Researcher: The site combines an exposed strand edge, whose backbone needs hydrogen-bond partners, with hydrophobic side chains to cover and charged ones nearby. How does a 94-residue minibinder satisfy all three? The target is the THUMP domain of a probable tRNA sulfurtransferase from Acetivibrio thermocellus.

Target sequence: DEALKLLSKVFGIVSVSPVWKIDSDFECIKENSVKMVKDLINREGYKTFKVETKRGNKRFPMDSPEISRQLGGYILRNVPELSVDVKNPDFILYVEVREFTYIYSEII

Starting binder: SEAEIRRVAEELLERLMGQVEKVADRTKEFIPDDPDFEFELQVKLIHKGGKTYTLRIPADARDLRPENMGAALRRARRRIRAFVLAVLREELNQ

Modeller: The binder pairs its first strand with that edge and lays its first helix alongside. All structures and effects here come from comparing computed models of the interface, not from measurement. Each trial alters the template, meaning the best binder so far, and changes carry forward only when they come out ahead.

Researcher: What does Q42S do? In the binder's first strand, Q42 pairs with the backbone of target S17 and rests against target V19 and Y104.

Modeller: It is predicted to be strongly deleterious. Serine keeps the backbone bond but loses both packing contacts. A small polar group may suit this surface poorly, though the contacts leave the size of the penalty unexplained.

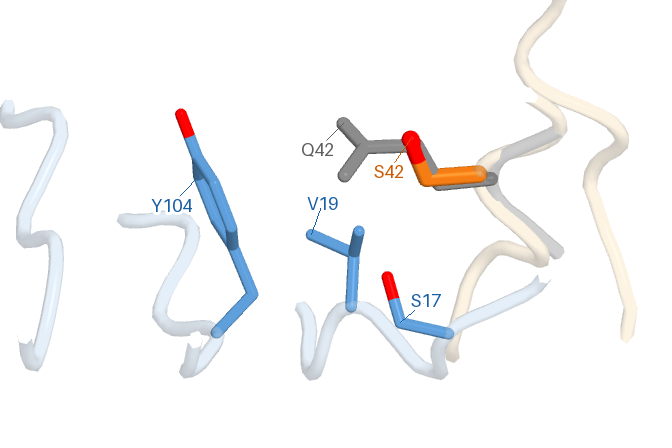
Q42S beside target S17, V19 and Y104, with the old side chain gray, the new one orange and target residues blue. Dashes in these pictures mark polar contacts in a single prediction; the text follows the consensus of the predictions, so the two can differ.

Researcher: And G70E, in the binder's second helix, where glycine makes no lasting contact with the target?

Modeller: The change is neutral in the prediction. Glutamate also stays clear of the target, which probably explains the indifference.

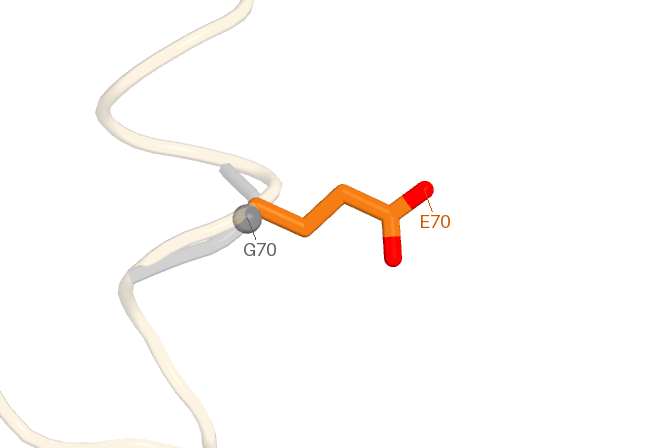
G70E, with no target residue near enough to be drawn.

Researcher: What about R15Y, E38W and Q42I together? R15 grazes target L4, E38 has a backbone bond and a salt bridge with target K21, and Q42 pairs with target S17.

Modeller: Predicted affinity is lower. The binder shifts, so that W38 pairs with target V19 and I42 with target S15, each two residues from the former partner. Y15 only brushes target G12. The altered strand pairing may be the cost, but no single change can be blamed.

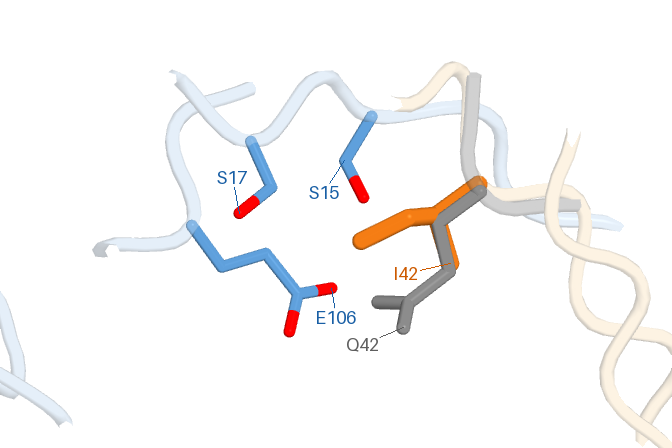
Q42I near target S15, S17 and E106, with the old binder laid onto the new pose.

Researcher: R26, in the binder's first helix, forms a salt bridge with target D39 but lies against the like-charged target R43. How does R26E fare?

Modeller: It comes out level in the prediction. Glutamate bridges to target R43 instead, so one charge pair plausibly substitutes for the other.

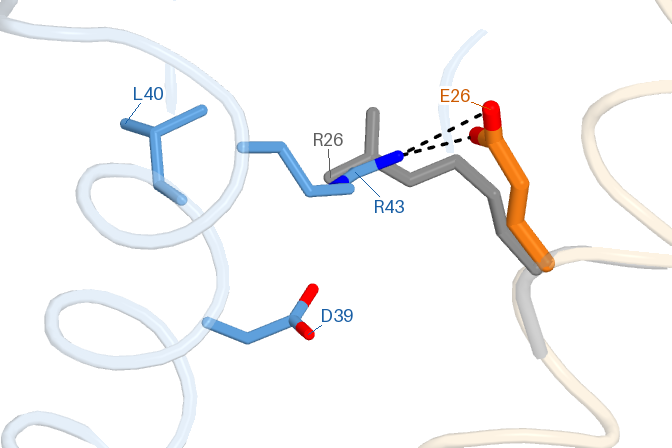
R26E with target D39, L40 and R43.

Researcher: P32Y replaces a binder loop proline that only skims target N32 and K35. What follows?

Modeller: The change is predicted to be beneficial and enters the template. Tyrosine has no persistent target contact, although binder L92 now meets target V10. The contacts do not explain the gain; replacing a rigid proline might let the loop settle differently.

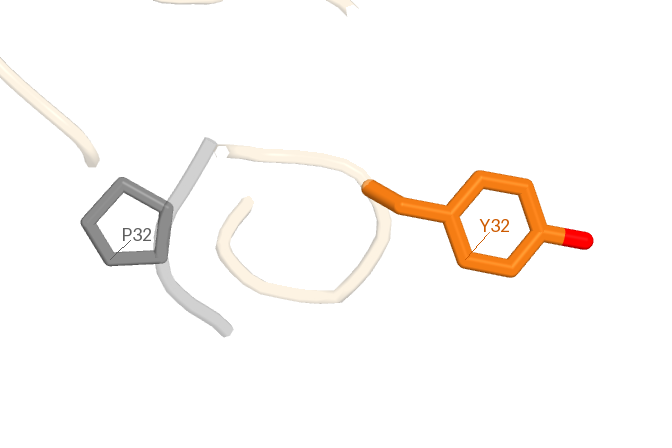
P32Y, with the old binder laid onto the new pose and no target residue close enough to show.

Researcher: How do V20F, F30D and F37Y do as a set? In the first helix, V20 touches target V16 and F30 touches target W20 and D39. Loop residue F37 also meets that tryptophan.

Modeller: They fall far behind in the prediction. F20 still touches target V16, and D30 and Y37 touch target W20. D30 gains a salt bridge with target R43 but sits near the negative target D39. Charge on this partly hydrophobic patch may be costly, as may the extra bulk at binder position 20.

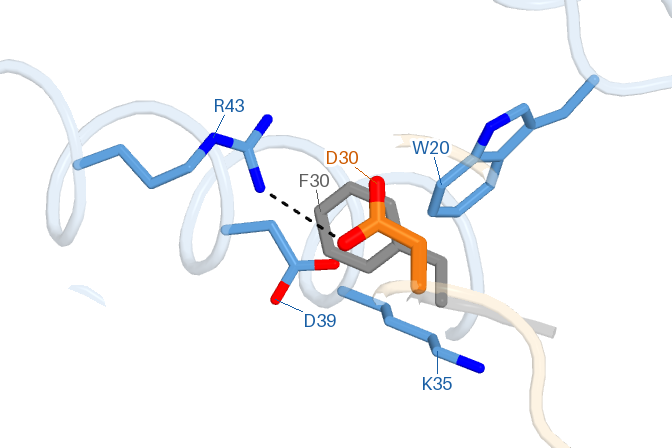
F30D among target W20, K35, D39 and R43.

Researcher: And F30V alone, replacing the ring that lies against target W20 and D39?

Modeller: Predicted affinity is higher, and V30 joins Y32 in the template. Valine keeps the contact with target W20 and adds packing and a backbone hydrogen bond to target K35. A compact hydrophobic side chain probably lets this end of the helix fit more closely.

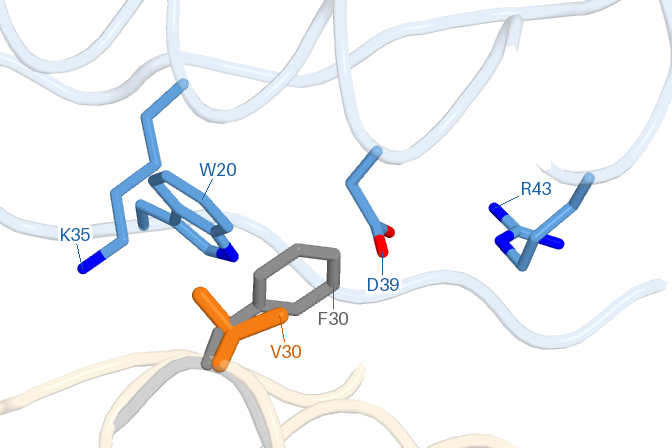
F30V among target W20, K35, D39 and R43.

Researcher: Consider V30R, F39I and I46T. V30 sits against target W20 and K35. In the binder's first strand, F39 lightly touches target V19, W20 and K21, while I46 bonds to the backbone of target G12 and I13 and packs against the latter.

Modeller: The combination is predicted to be highly deleterious. R30 leaves target W20, hydrogen-bonds to target N32 and approaches the positive target K35. T46 keeps its backbone bonds but loses the packing, and I39 remains marginal. Lost hydrophobic cover and charge repulsion are both plausible causes.

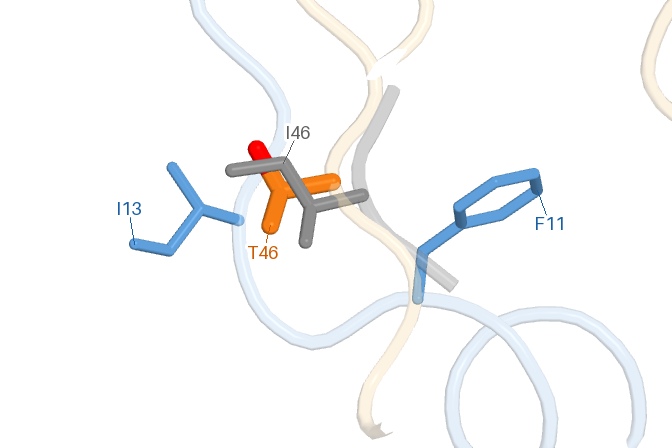
I46T beside target F11 and I13.

Researcher: What of E11I? This glutamate in the binder's first helix lies against target A3, L4 and L7.

Modeller: Predicted affinity is about the same, so E11 stays. Isoleucine touches only target L4, and its greater hydrophobicity may be offset by its shorter reach.

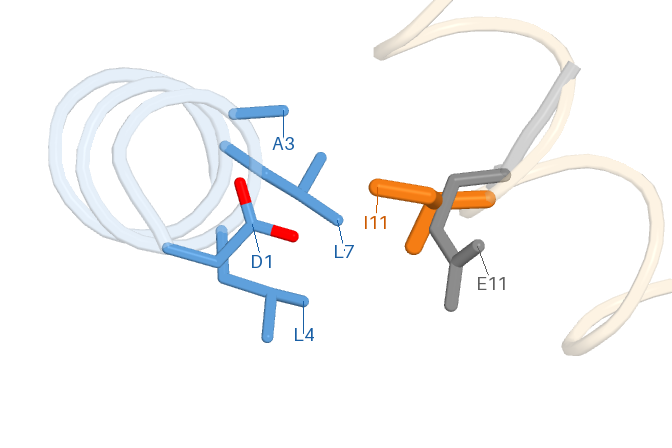
E11I near target D1, A3, L4 and L7.

Researcher: Does Q42Y matter, given the glutamine's backbone bond to target S17 and its contacts with target V19 and Y104?

Modeller: It is predicted to be neutral. Tyrosine preserves those same interactions, so the ring seems to fit without adding much.

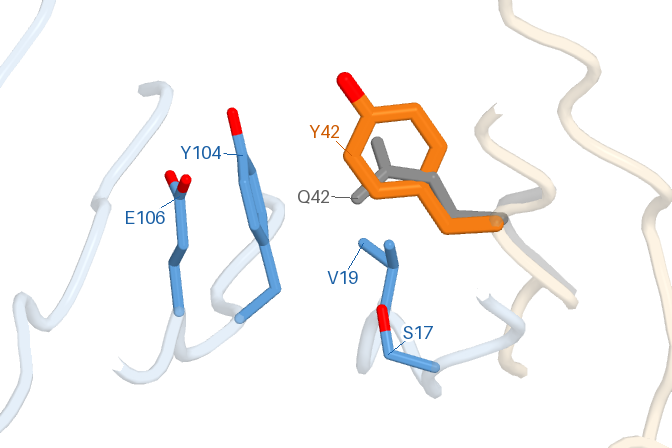
Q42Y with target S17, V19, Y104 and E106.

Researcher: What happens with V23L, R26D and K48L? V23 covers target V16, S17 and P18, and R26 lies by target R43. Binder loop residue K48 hydrogen-bonds to the backbone of target S8 and V10 and touches target K9, F11 and G12.

Modeller: The set ties with the template in the prediction. L23 covers the same residues, and D26 forms a salt bridge with target R43. L48 loses target S8 and G12 but retains the rest. Each change may be tolerated, or gains and losses may cancel.

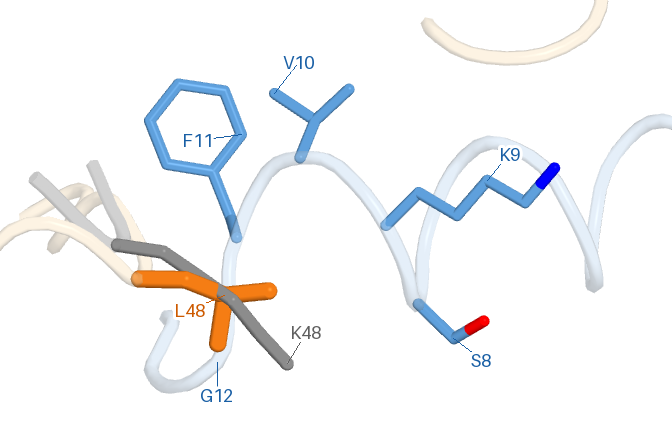
K48L beside target S8, K9, V10, F11 and G12.

Researcher: And V8A, where the valine in the binder's first helix nestles against target A3, L6 and L7?

Modeller: Predicted affinity hardly moves, and the template keeps valine. Alanine reaches the same residues, suggesting that a methyl group is enough here.

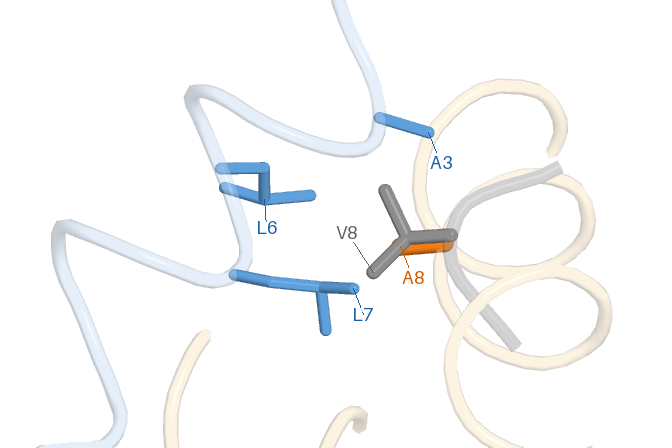
V8A against target A3, L6 and L7.

Researcher: Suppose V8A comes with I31L and Q42A. V8 has those same partners, I31 in the first helix has no stable target contact, and Q42 meets target S17, V19 and Y104.

Modeller: This comes out slightly ahead in the prediction, and all three changes enter the template. A8 keeps its contacts, and L31 reaches target W20 as binder F37 loses it. A42 retains only the backbone bond, as serine did, so lost packing alone is unlikely to explain the serine result. The new leucine contact may help, but it is not tested separately.

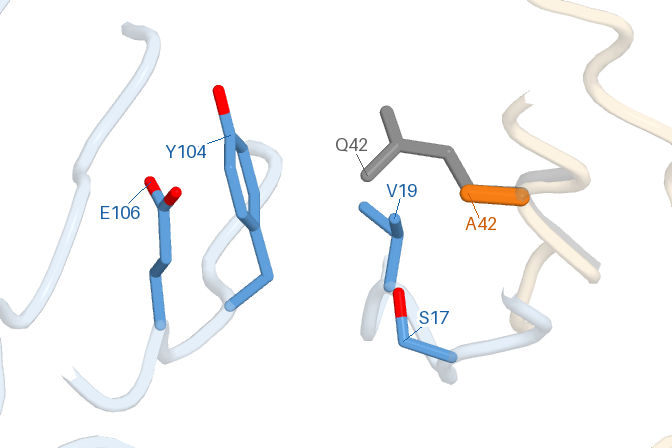
Q42A with target S17, V19, Y104 and E106.

Researcher: How about R15Q, R26E and V30I? R15 has no regular partner here, R26 bridges to target D39 beside target R43, and V30 touches target W20, K35 and D39.

Modeller: Together they are predicted to be deleterious. Q15 grazes target V14, E26 bridges to target R43, and I30 keeps valine's partners, but binder L31 loses target W20. The larger isoleucine might displace its neighbour, although the other changes could contribute.

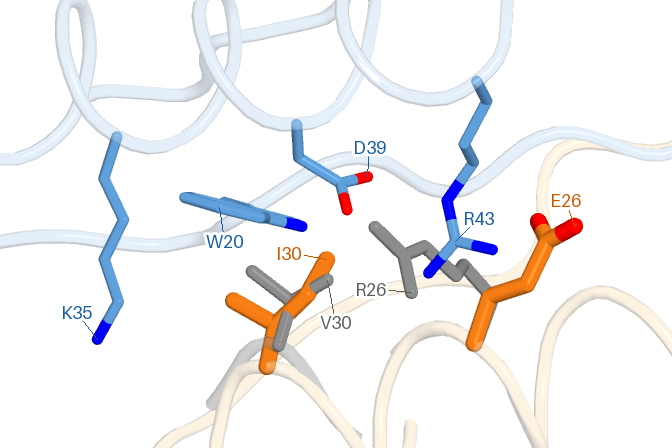
V30I and R26E with target W20, K35, D39 and R43.

Researcher: And V23Y, R26Q and E91Y? V23 lies over target V16, S17 and P18, R26 meets target D39 and R43, and E91 in the binder's second helix touches target V10.

Modeller: Predicted affinity is much lower. Y23 loses target S17, and Y91 has no lasting contact. Q26 gives up the salt bridge and makes a backbone hydrogen bond with target R43, while binder L31 again loses target W20. Tyrosine may be too bulky at position 23, where leucine appears tolerated, but the effects cannot be separated.

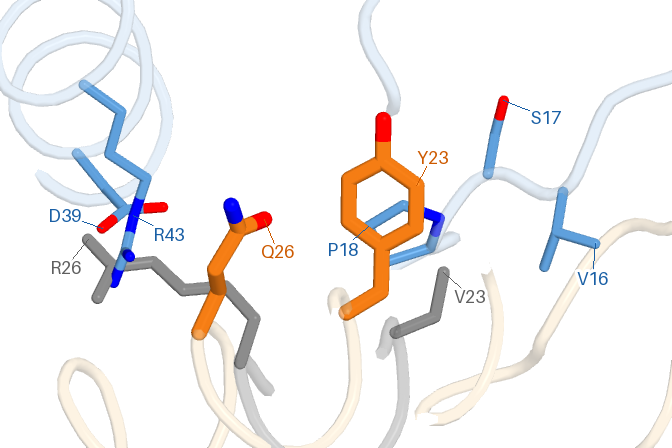
V23Y and R26Q with target V16, S17, P18, D39 and R43.

Researcher: Which design ranks best overall?

Modeller: The one carrying V8A, F30V, I31L, P32Y and Q42A. It comes out far ahead of the start in the prediction, and its interface is modelled with confidence.

Its sequence: SEAEIRRAAEELLERLMGQVEKVADRTKEVLYDDPDFEFELAVKLIHKGGKTYTLRIPADARDLRPENMGAALRRARRRIRAFVLAVLREELNQ

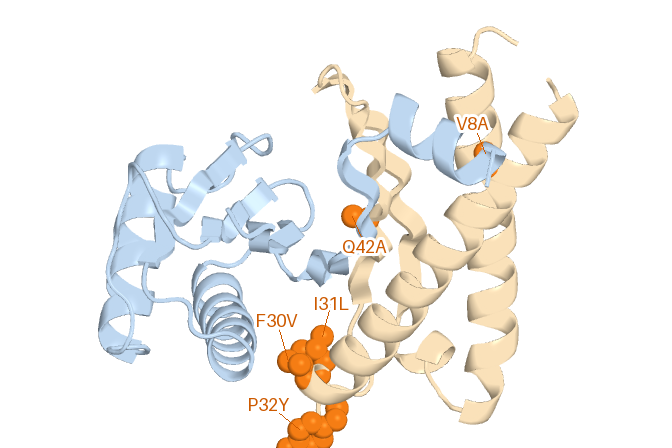
The final complex, with the target pale blue, the binder pale orange and side chains that differ from the start as orange spheres.

Researcher: What does this target want from a binder, then?

Modeller: The predictions favor a strand, binder positions 38 to 46, paired in its original alignment with the target backbone from K21 to G12. Along it, E38 adds a salt bridge and I46 covers target I13. Binder position 42 accepts glutamine, tyrosine or, alongside other changes, alanine.

They also favor hydrophobic cover around that strand. Binder L12, L16, V20 and V23 line target V14, V16 and P18, while binder L45, V87 and L88 surround target F11, though most of these are untested. The clearest preferences are for valine over phenylalanine at binder position 30, which shares target W20 with L31, and for tyrosine over proline at 32. Position 8 needs only a small hydrophobic group, and 26 takes either charge.

The predictions argue against serine at binder position 42. Less certainly, since the changes come in groups, they also disfavor charge at 30, aromatic bulk at 20 or 23, a polar residue at 46, and substitutions that shift the strand pairing.